The binding site on the copper chaperone PCu(A)C from Spiribacter poses a problem of mixed chemistry. Prolines, alanines and methionines lie among charged and polar side chains, spread over strands and glycine-containing loops. A binder has to cover the nonpolar parts while leaving the polar groups with either water or a suitable partner.

Target sequence: MPNRLVVTLLALLMATGMATAKAEITVEGVWSRATAPGLDRGAVYFELENTGRRGDQLIGVSTPRAPRAELHQTIEEGGNSRMVHTPEVRVPAEGEVVFEPGGRHVMLMGLTESLREGETFELTLELEHNGPVTLTVNVLPPTAMGADD

The starting design is a 70-residue minibinder that meets the site with two helices and a loop.

Starting sequence: SLEEKKAAARFFIGVLEFLLKRLEKNPNDKLARFVVAELKEFVGESETAKATPEKVKELIKKFEEIVKKN

Modelled complex:
Amino acid sequence: MPNRLVVTLLALLMATGMATAKAEITVEGVWSRATAPGLDRGAVYFELENTGRRGDQLIGVSTPRAPRAELHQTIEEGGNSRMVHTPEVRVPAEGEVVFEPGGRHVMLMGLTESLREGETFELTLELEHNGPVTLTVNVLPPTAMGADD
Amino acid sequence: SLEEKKAAARFFIGVLEFLLKRLEKNPNDKLARFVVAELKEFVGESETAKATPEKVKELIKKFEEIVKKN
């Protein structure tokens, strides 16, 4: 039968297509500031680019460095600012999302040891369609204002 | 512990003095204002007011009092 040939060709085509796909999600400028001794909070920043033709959604974040990590955004109103948990962050097709001071960040909570300048640690972003993306975070001086410091 | 609180306070004073210099040079330094706001969030300050040089000086003074405790 012809059904066996069609199934074999479809499986081969799907496997070949998957093997030639480029990564659609790239993340650069991944950093955090060193944190004060005894403080259990930290923030992570980065630039995420989606080169794919389909939008995606950041739906979670985790790290072995802290028991809790959340996606947050700073909201300014009337000269005041506050940080709010945003459980999901839209990632536009053929676009980018920037996590930067005064905007979005990953909040780390429950750090048992402060982040020390020169340290690196892993952070995993969970994307709805593209799946997990693991980043290496560079811990910069406490006065860092951006990825290049 | 008190010694841990003093160490954290000294750490924050150093960062806040750096940010204060930026804000005194340019009070409209948005990046410095945002970093001050982040620090206030991390230390549990409930004040949401704009980060002015005077507000940063007040925060530094609070941490200096912690460093002086016996």
């Amino acid at each position: 039968m012809p059904n066996r040939l069609v199934v074999t060709l479809l499986a081969l085509l799907m496997a070949t297509g998957m093997a030639t796909a480029k990564a659609e999600i790239t993340v650069e400028g991944v950093w955090s500031r060193a944190t004060a001794p005894g403080l259990d909070r930290g923030a992570v920043y980065f630039e995420l680019e989606n080169t794919g033709r389909r939008g995606d959604q950041l739906i979670g974040v985790s790290t072995p460095r802290a028991p809790r990590a959340e996606l947050h955004q700073t909201i300014e109103e009337g000269g005041n600012s506050r940080m709010v948990h945003t459980p999901e962050v839209r990632v536009p097709a053929e676009g980018e999302v920037v996590f930067e001071p005064g905007g979005r960040h990953v909040m780390l909570m429950g750090l048992t040891e402060s982040l020390r300048e020169g340290e690196t640690f892993e952070l995993t972003l969970e994307l709805e369609h593209n799946g997990p993306v693991t980043l290496t975070v560079n811990v910069l001086p406490p006065t860092a204002m951006g990825a290049d410091d | 512990s008190l010694e841990e609180k003093k160490a954290a306070a000294r750490f924050f004073i150093g960062v806040l003095e750096f940010l204060l210099k930026r804000l005194e040079k340019n009070p409209n330094d948005k990046l410095a204002r945002f970093v001050v706001a982040e620090l206030k969030e991390f230390v549990g300050e409930s004040e949401t007011a704009k980060a002015t040089p005077e507000k940063v000086k007040e925060l530094i003074k609070k941490f200096e009092e912690i460093v002086k405790k016996n």

All structures and binding outcomes described here are computed predictions, and none has been measured. Each round makes one mutation in the working design, meaning the highest-ranked design so far, and is judged against it.

## Round 1: Ala49Pro

Ala49Pro is predicted to be very damaging, and the starting design stays in place. Ala49 lies in the binder's loop and only grazes target Asn80. The proline variant cannot be placed on the target with confidence, so its contacts are unknown. Proline restricts the backbone and removes its amide hydrogen, which may prevent the loop from taking the shape it needs.

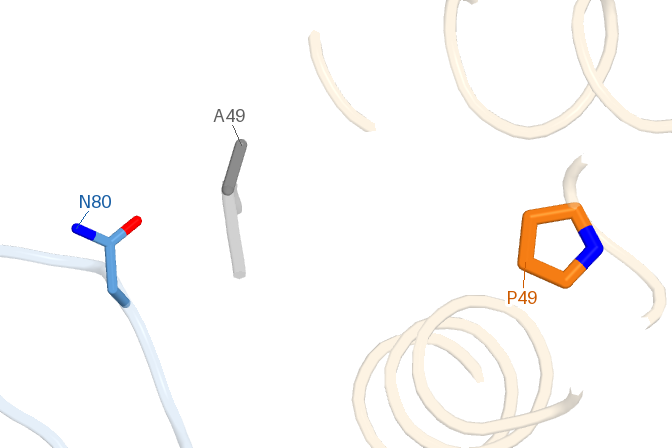
Ala49Pro overlaid on the earlier pose, with the old side chain in gray, the new one in orange and target Asn80 in blue. The close-ups each come from a single predicted structure, whose polar contacts are dashed; the discussion ignores those that don't recur across predictions.

## Round 2: Arg22Pro

Arg22Pro ranks far lower and is dropped. Arg22, in the binder's first helix, rests against target Met145, whereas the variant has no reliable bound arrangement. Proline cannot donate the backbone hydrogen bond that a helix uses, so a disturbed helix probably adds to the loss of the arginine side chain.

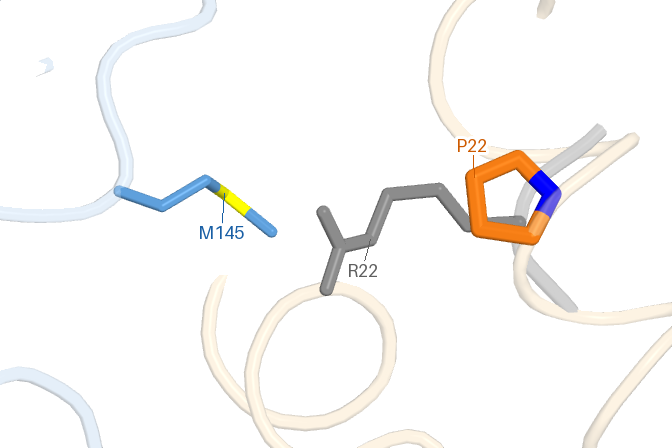
Arg22Pro overlaid on the earlier pose, beside target Met145.

## Round 3: Glu41Ile

With Glu41Ile, predicted affinity rises, and the variant becomes the working design. Glu41, in the second helix, lies against target Met83. Isoleucine keeps that contact and also reaches target Arg82. A hydrocarbon side chain plausibly suits methionine and the aliphatic stem of arginine better than a carboxylate does.

Other binder residues may share in the gain. Phe42 now touches target Met83, Glu38 hydrogen bonds to the backbone of target Gly102, and Ala49 forms a backbone-to-backbone hydrogen bond with target Ser81.

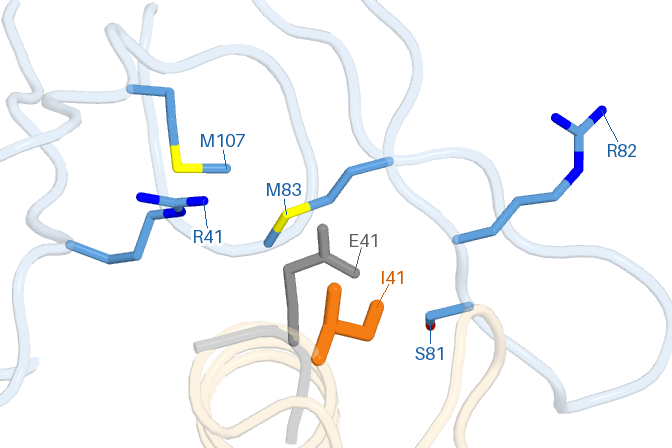
Glu41Ile among target Arg41, Ser81, Arg82, Met83 and Met107.

## Round 4: Lys50Arg

Lys50Arg is predicted to be helpful and is carried forward. The lysine, in the binder's loop, leans on target Asn80, while the arginine instead makes a main-chain hydrogen bond with the backbone of target Gly79. Nearby, binder Glu47 gains a hydrogen bond to target Asn80 and settles against both Asn80 and Arg82, although binder Ala49 loses its bond to target Ser81. Since the charge is unchanged, the benefit seems to come from the way the loop sits on the target.

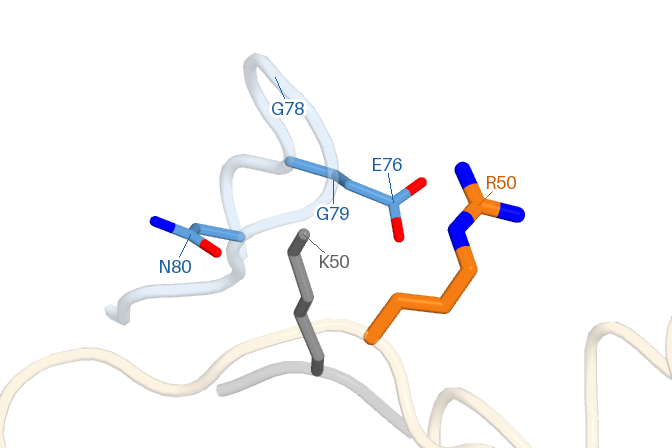
Lys50Arg with target Glu76, Gly78, Gly79 and Asn80.

## Round 5: Ala7Gly

The Ala7Gly variant is predicted to bind worse, so alanine stays. Its methyl group, on the first helix, sits against the ring of target Pro37, which glycine hardly reaches. The loss of this small nonpolar contact is a likely cause, and glycine's low helix propensity may contribute.

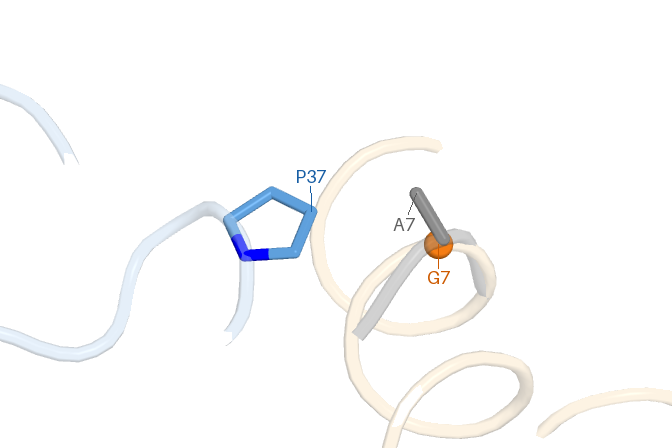
Ala7Gly next to target Pro37.

## Round 6: Thr48Tyr

Thr48Tyr is predicted to be harmful and is not kept. In the binder's loop, Thr48 shares a backbone hydrogen bond with target Ser81. Tyrosine lies against target Ser81 and Arg82 but gives up that bond, and binder Glu47 loses both its hydrogen bond and its packing with target Asn80. The large ring appears to displace the loop, at a cost that its own contacts do not repay.

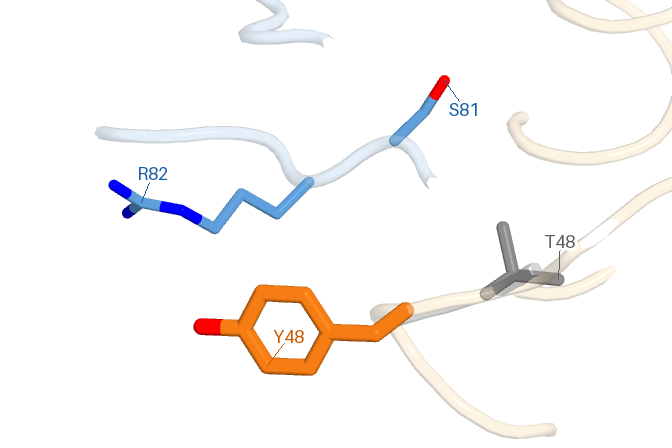
Thr48Tyr beside target Ser81 and Arg82.

## Round 7: Thr48Val

Thr48Val ranks higher and joins the working design. Valine preserves the backbone hydrogen bond with target Ser81 and adds packing against the same residue, while binder Phe34 loses contact with target Pro101. Valine has nearly the shape of threonine, with a methyl in place of the hydroxyl. Taken with the tyrosine result, this suggests that extra nonpolar contact helps here as long as the side chain is compact enough to leave the backbones paired.

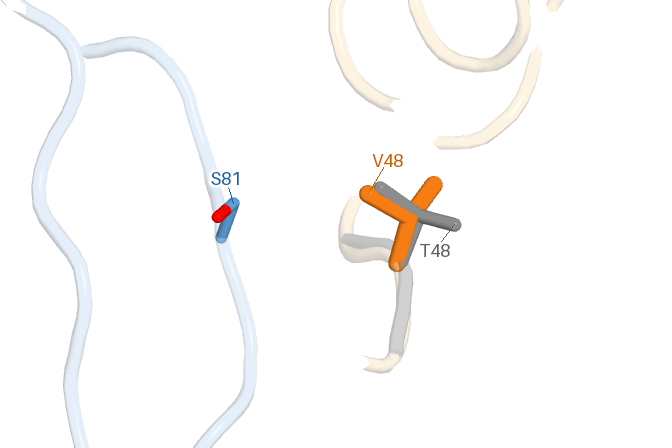
Thr48Val beside target Ser81.

## Round 8: Phe34Asn

Phe34Asn is predicted to be tolerated, ranking about level with the working design, which keeps phenylalanine. Phe34, in the second helix, contacts target Gly102. Asparagine touches target Pro101 as well as Gly102 and hydrogen bonds to the Pro101 backbone, but the salt bridge between binder Arg33 and target Glu76 disappears. These changes may offset one another, and an aromatic ring does not seem essential here.

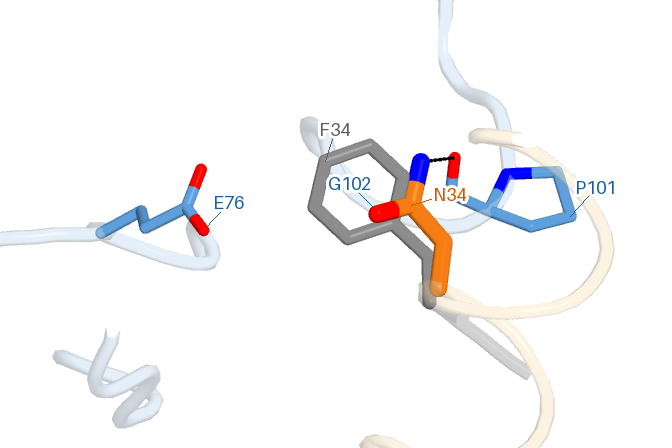
Phe34Asn with target Glu76, Pro101 and Gly102.

## Round 9: Glu47Ala

Predicted affinity falls with Glu47Ala, and the mutation is set aside. The loop glutamate hydrogen bonds to target Asn80 and lies along Asn80 and Arg82, whereas alanine only brushes target Ser81 and Arg82. The backbone bonds from binder Val48 to target Ser81 and from binder Arg50 to target Gly79 are also lost, which suggests that Glu47 helps to position its neighbours. Farther away, binder Glu4 leaves target Gly38, and binder Phe34 regains target Pro101.

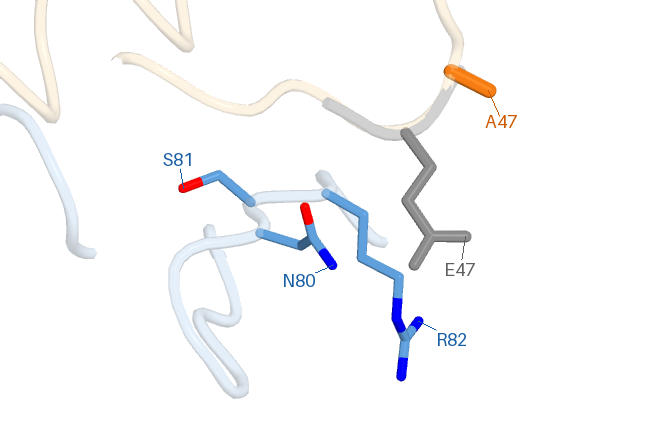
Glu47Ala with target Asn80, Ser81 and Arg82.

## Round 10: Glu47Ile

Glu47Ile is predicted to bind far worse, and glutamate is retained. Isoleucine still covers target Asn80 and Arg82, but its side chain cannot form the hydrogen bond to Asn80. Both replacements at this position remove the carboxylate, so nonpolar contact is apparently no substitute for it. The contacts do not explain why isoleucine fares worse than alanine.

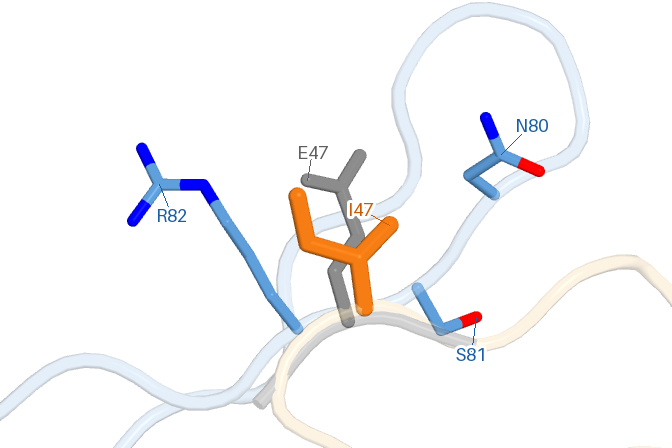
Glu47Ile with target Asn80, Ser81 and Arg82.

## Round 11: Ala8Gly

Ala8Gly is predicted to be harmless, but it brings no clear gain and is not adopted. Either residue at this first-helix position makes only glancing contact with target Ala36 and Pro37. Elsewhere, binder Phe34 picks up target Pro101. Unlike the methyl of neighbouring Ala7, this one covers little of the target, which probably makes it dispensable.

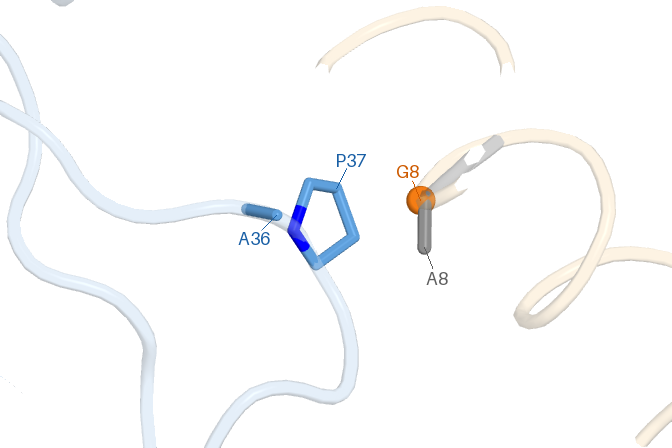
Ala8Gly near target Ala36 and Pro37.

## Round 12: Leu31Gln

Leu31Gln leaves predicted affinity about the same, and the working design is unchanged. Leu31, in the second helix, touches target Pro101 and Met145. Glutamine retains only Met145, while binder Phe34 gains contact with target Glu76. The methylene groups of glutamine may supply enough nonpolar surface to stand in for leucine.

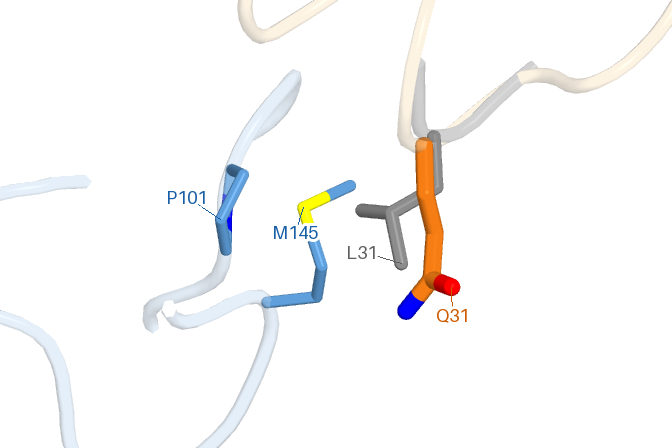
Leu31Gln with target Pro101 and Met145.

## Round 13: Ala32Gly

Ala32Gly ranks far lower and is discarded. Ala32, in the second helix, scarcely meets target Met145, and glycine makes no consistent contact at all. The larger changes are elsewhere: binder Glu4 and Leu19 come away from target Gly38 and Met145, respectively, and binder Glu47 loses its hydrogen bond to target Asn80. Such scattered losses suggest a structural role, with alanine stabilizing its helix or the fit between the helices.

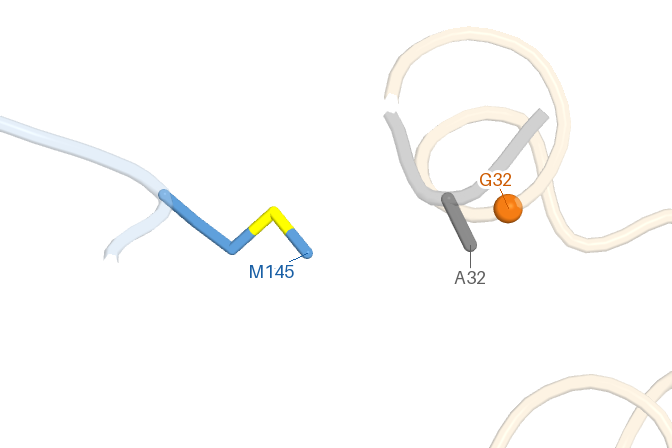
Ala32Gly near target Met145.

## Round 14: Phe18Tyr

Phe18Tyr is predicted to be tolerated, with essentially no change in rank, so phenylalanine remains. From the first helix, either ring lies against target Thr143 and Met145. The added hydroxyl makes no new interaction, and the shared aromatic ring presumably does the same job in both.

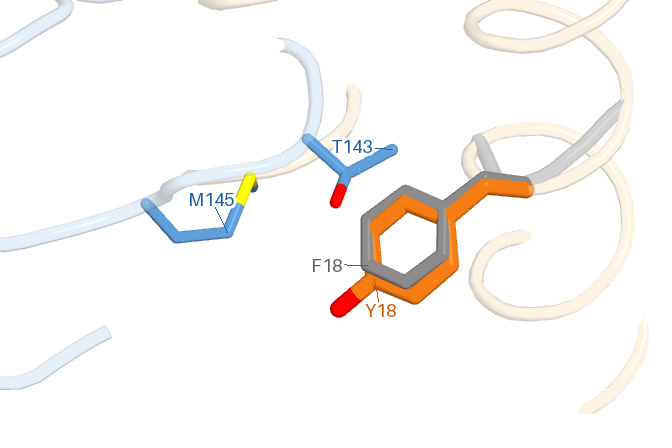
Phe18Tyr beside target Thr143 and Met145.

## Round 15: Ala49Ile

Predicted affinity falls sharply with Ala49Ile, which is not carried forward. Like alanine, isoleucine only skims target Gly79 and Asn80, and binder Phe34 gains contact with target Pro101, so the contacts do not account for the drop. Proline and the beta-branched isoleucine both limit backbone geometry more than alanine does, and the loop may need a conformation that neither readily adopts.

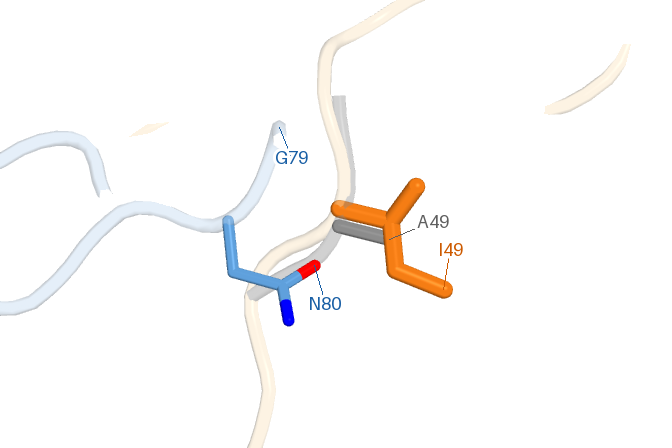
Ala49Ile near target Gly79 and Asn80.

## Round 16: Phe42Glu

Phe42Glu is predicted to be very harmful, and the working design keeps its ring. Phe42 extends from the second helix across target Arg41, Gly42, Ala43, Met83 and Met107. Glutamate makes only marginal contact with target Arg41 and Ala43, and forms no salt bridge with that arginine. Binder Glu4 also loses target Gly38, while binder Phe34 gains target Glu76. The likely cost is that a broad, largely nonpolar patch loses its cover and faces a charge that prefers water.

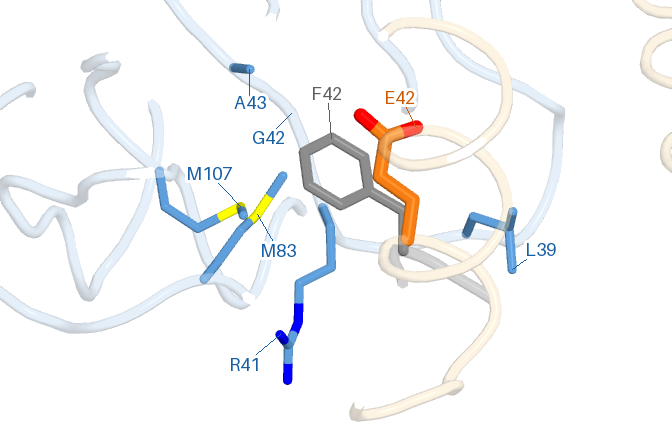
Phe42Glu among target Leu39, Arg41, Gly42, Ala43, Met83 and Met107.

## Round 17: Val35Asp

The Val35Asp variant is predicted to bind much worse and is dropped. Val35, in the second helix, nestles against target Arg33 and Met145. Aspartate forms a salt bridge with that arginine but loses the methionine. Binder Phe34 gains target Glu76, while on the first helix Glu4, Val15 and Leu19 lose target Gly38, Pro142 and Met145, respectively. The new ion pair probably cannot pay for stripping water from a carboxylate and disrupting the nonpolar packing around it.

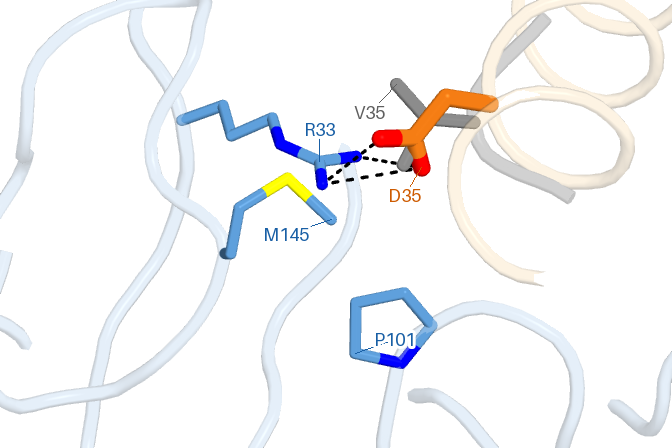
Val35Asp with target Arg33, Pro101 and Met145.

## The resulting design

The best design overall carries Glu41Ile, Thr48Val and Lys50Arg. It ranks far higher than the starting design, and its interface is predicted with confidence.

Final sequence: SLEEKKAAARFFIGVLEFLLKRLEKNPNDKLARFVVAELKIFVGESEVARATPEKVKELIKKFEEIVKKN

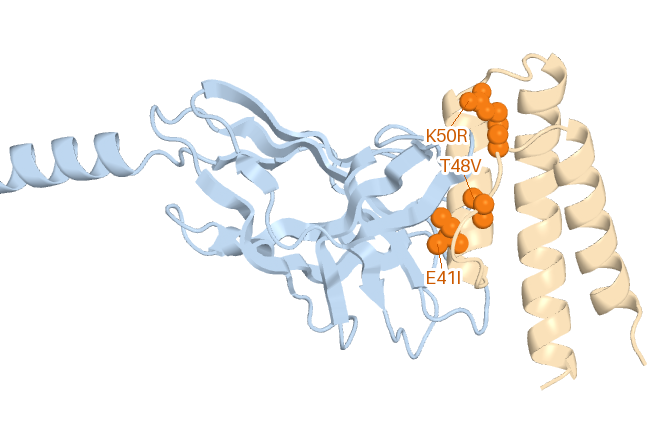
The final complex, with the target in pale blue, the binder in pale orange and the side chains from Glu41Ile, Thr48Val and Lys50Arg as orange spheres.

## What the target wants from a binder

Along the helices, the predictions favor nonpolar side chains: a large one at binder position 42 over target Arg41 to Ala43, Met83 and Met107, isoleucine at 41 against target Arg82 and Met83, valine at 35 against target Arg33 and Met145, and alanine at 7 against target Pro37. Binder Phe11, Phe12, Val15 and Leu19 extend this cover over the target's loops, and binder Glu38 pairs with target Arg33 and hydrogen bonds to target Tyr45, although no mutation tests these positions.

In the binder's loop, the predictions favor backbone pairing with target Gly79 and Ser81. This goes with glutamate at 47 to hydrogen bond to target Asn80, a compact valine at 48, alanine at 49 and arginine at 50. In the final model, binder Arg50 and Arg33 both form salt bridges with target Glu76.

Binder positions 8, 18, 31 and 34 accept the replacements tried without clear benefit. The predictions argue against acidic residues at 35 and 42, loss of the carboxylate at 47, a bulky ring at 48, glycine at 7 or 32, proline at 22 or 49, and isoleucine at 49. Positions 32 and 49 hardly meet the target, yet the predictions strongly favor keeping alanine at both.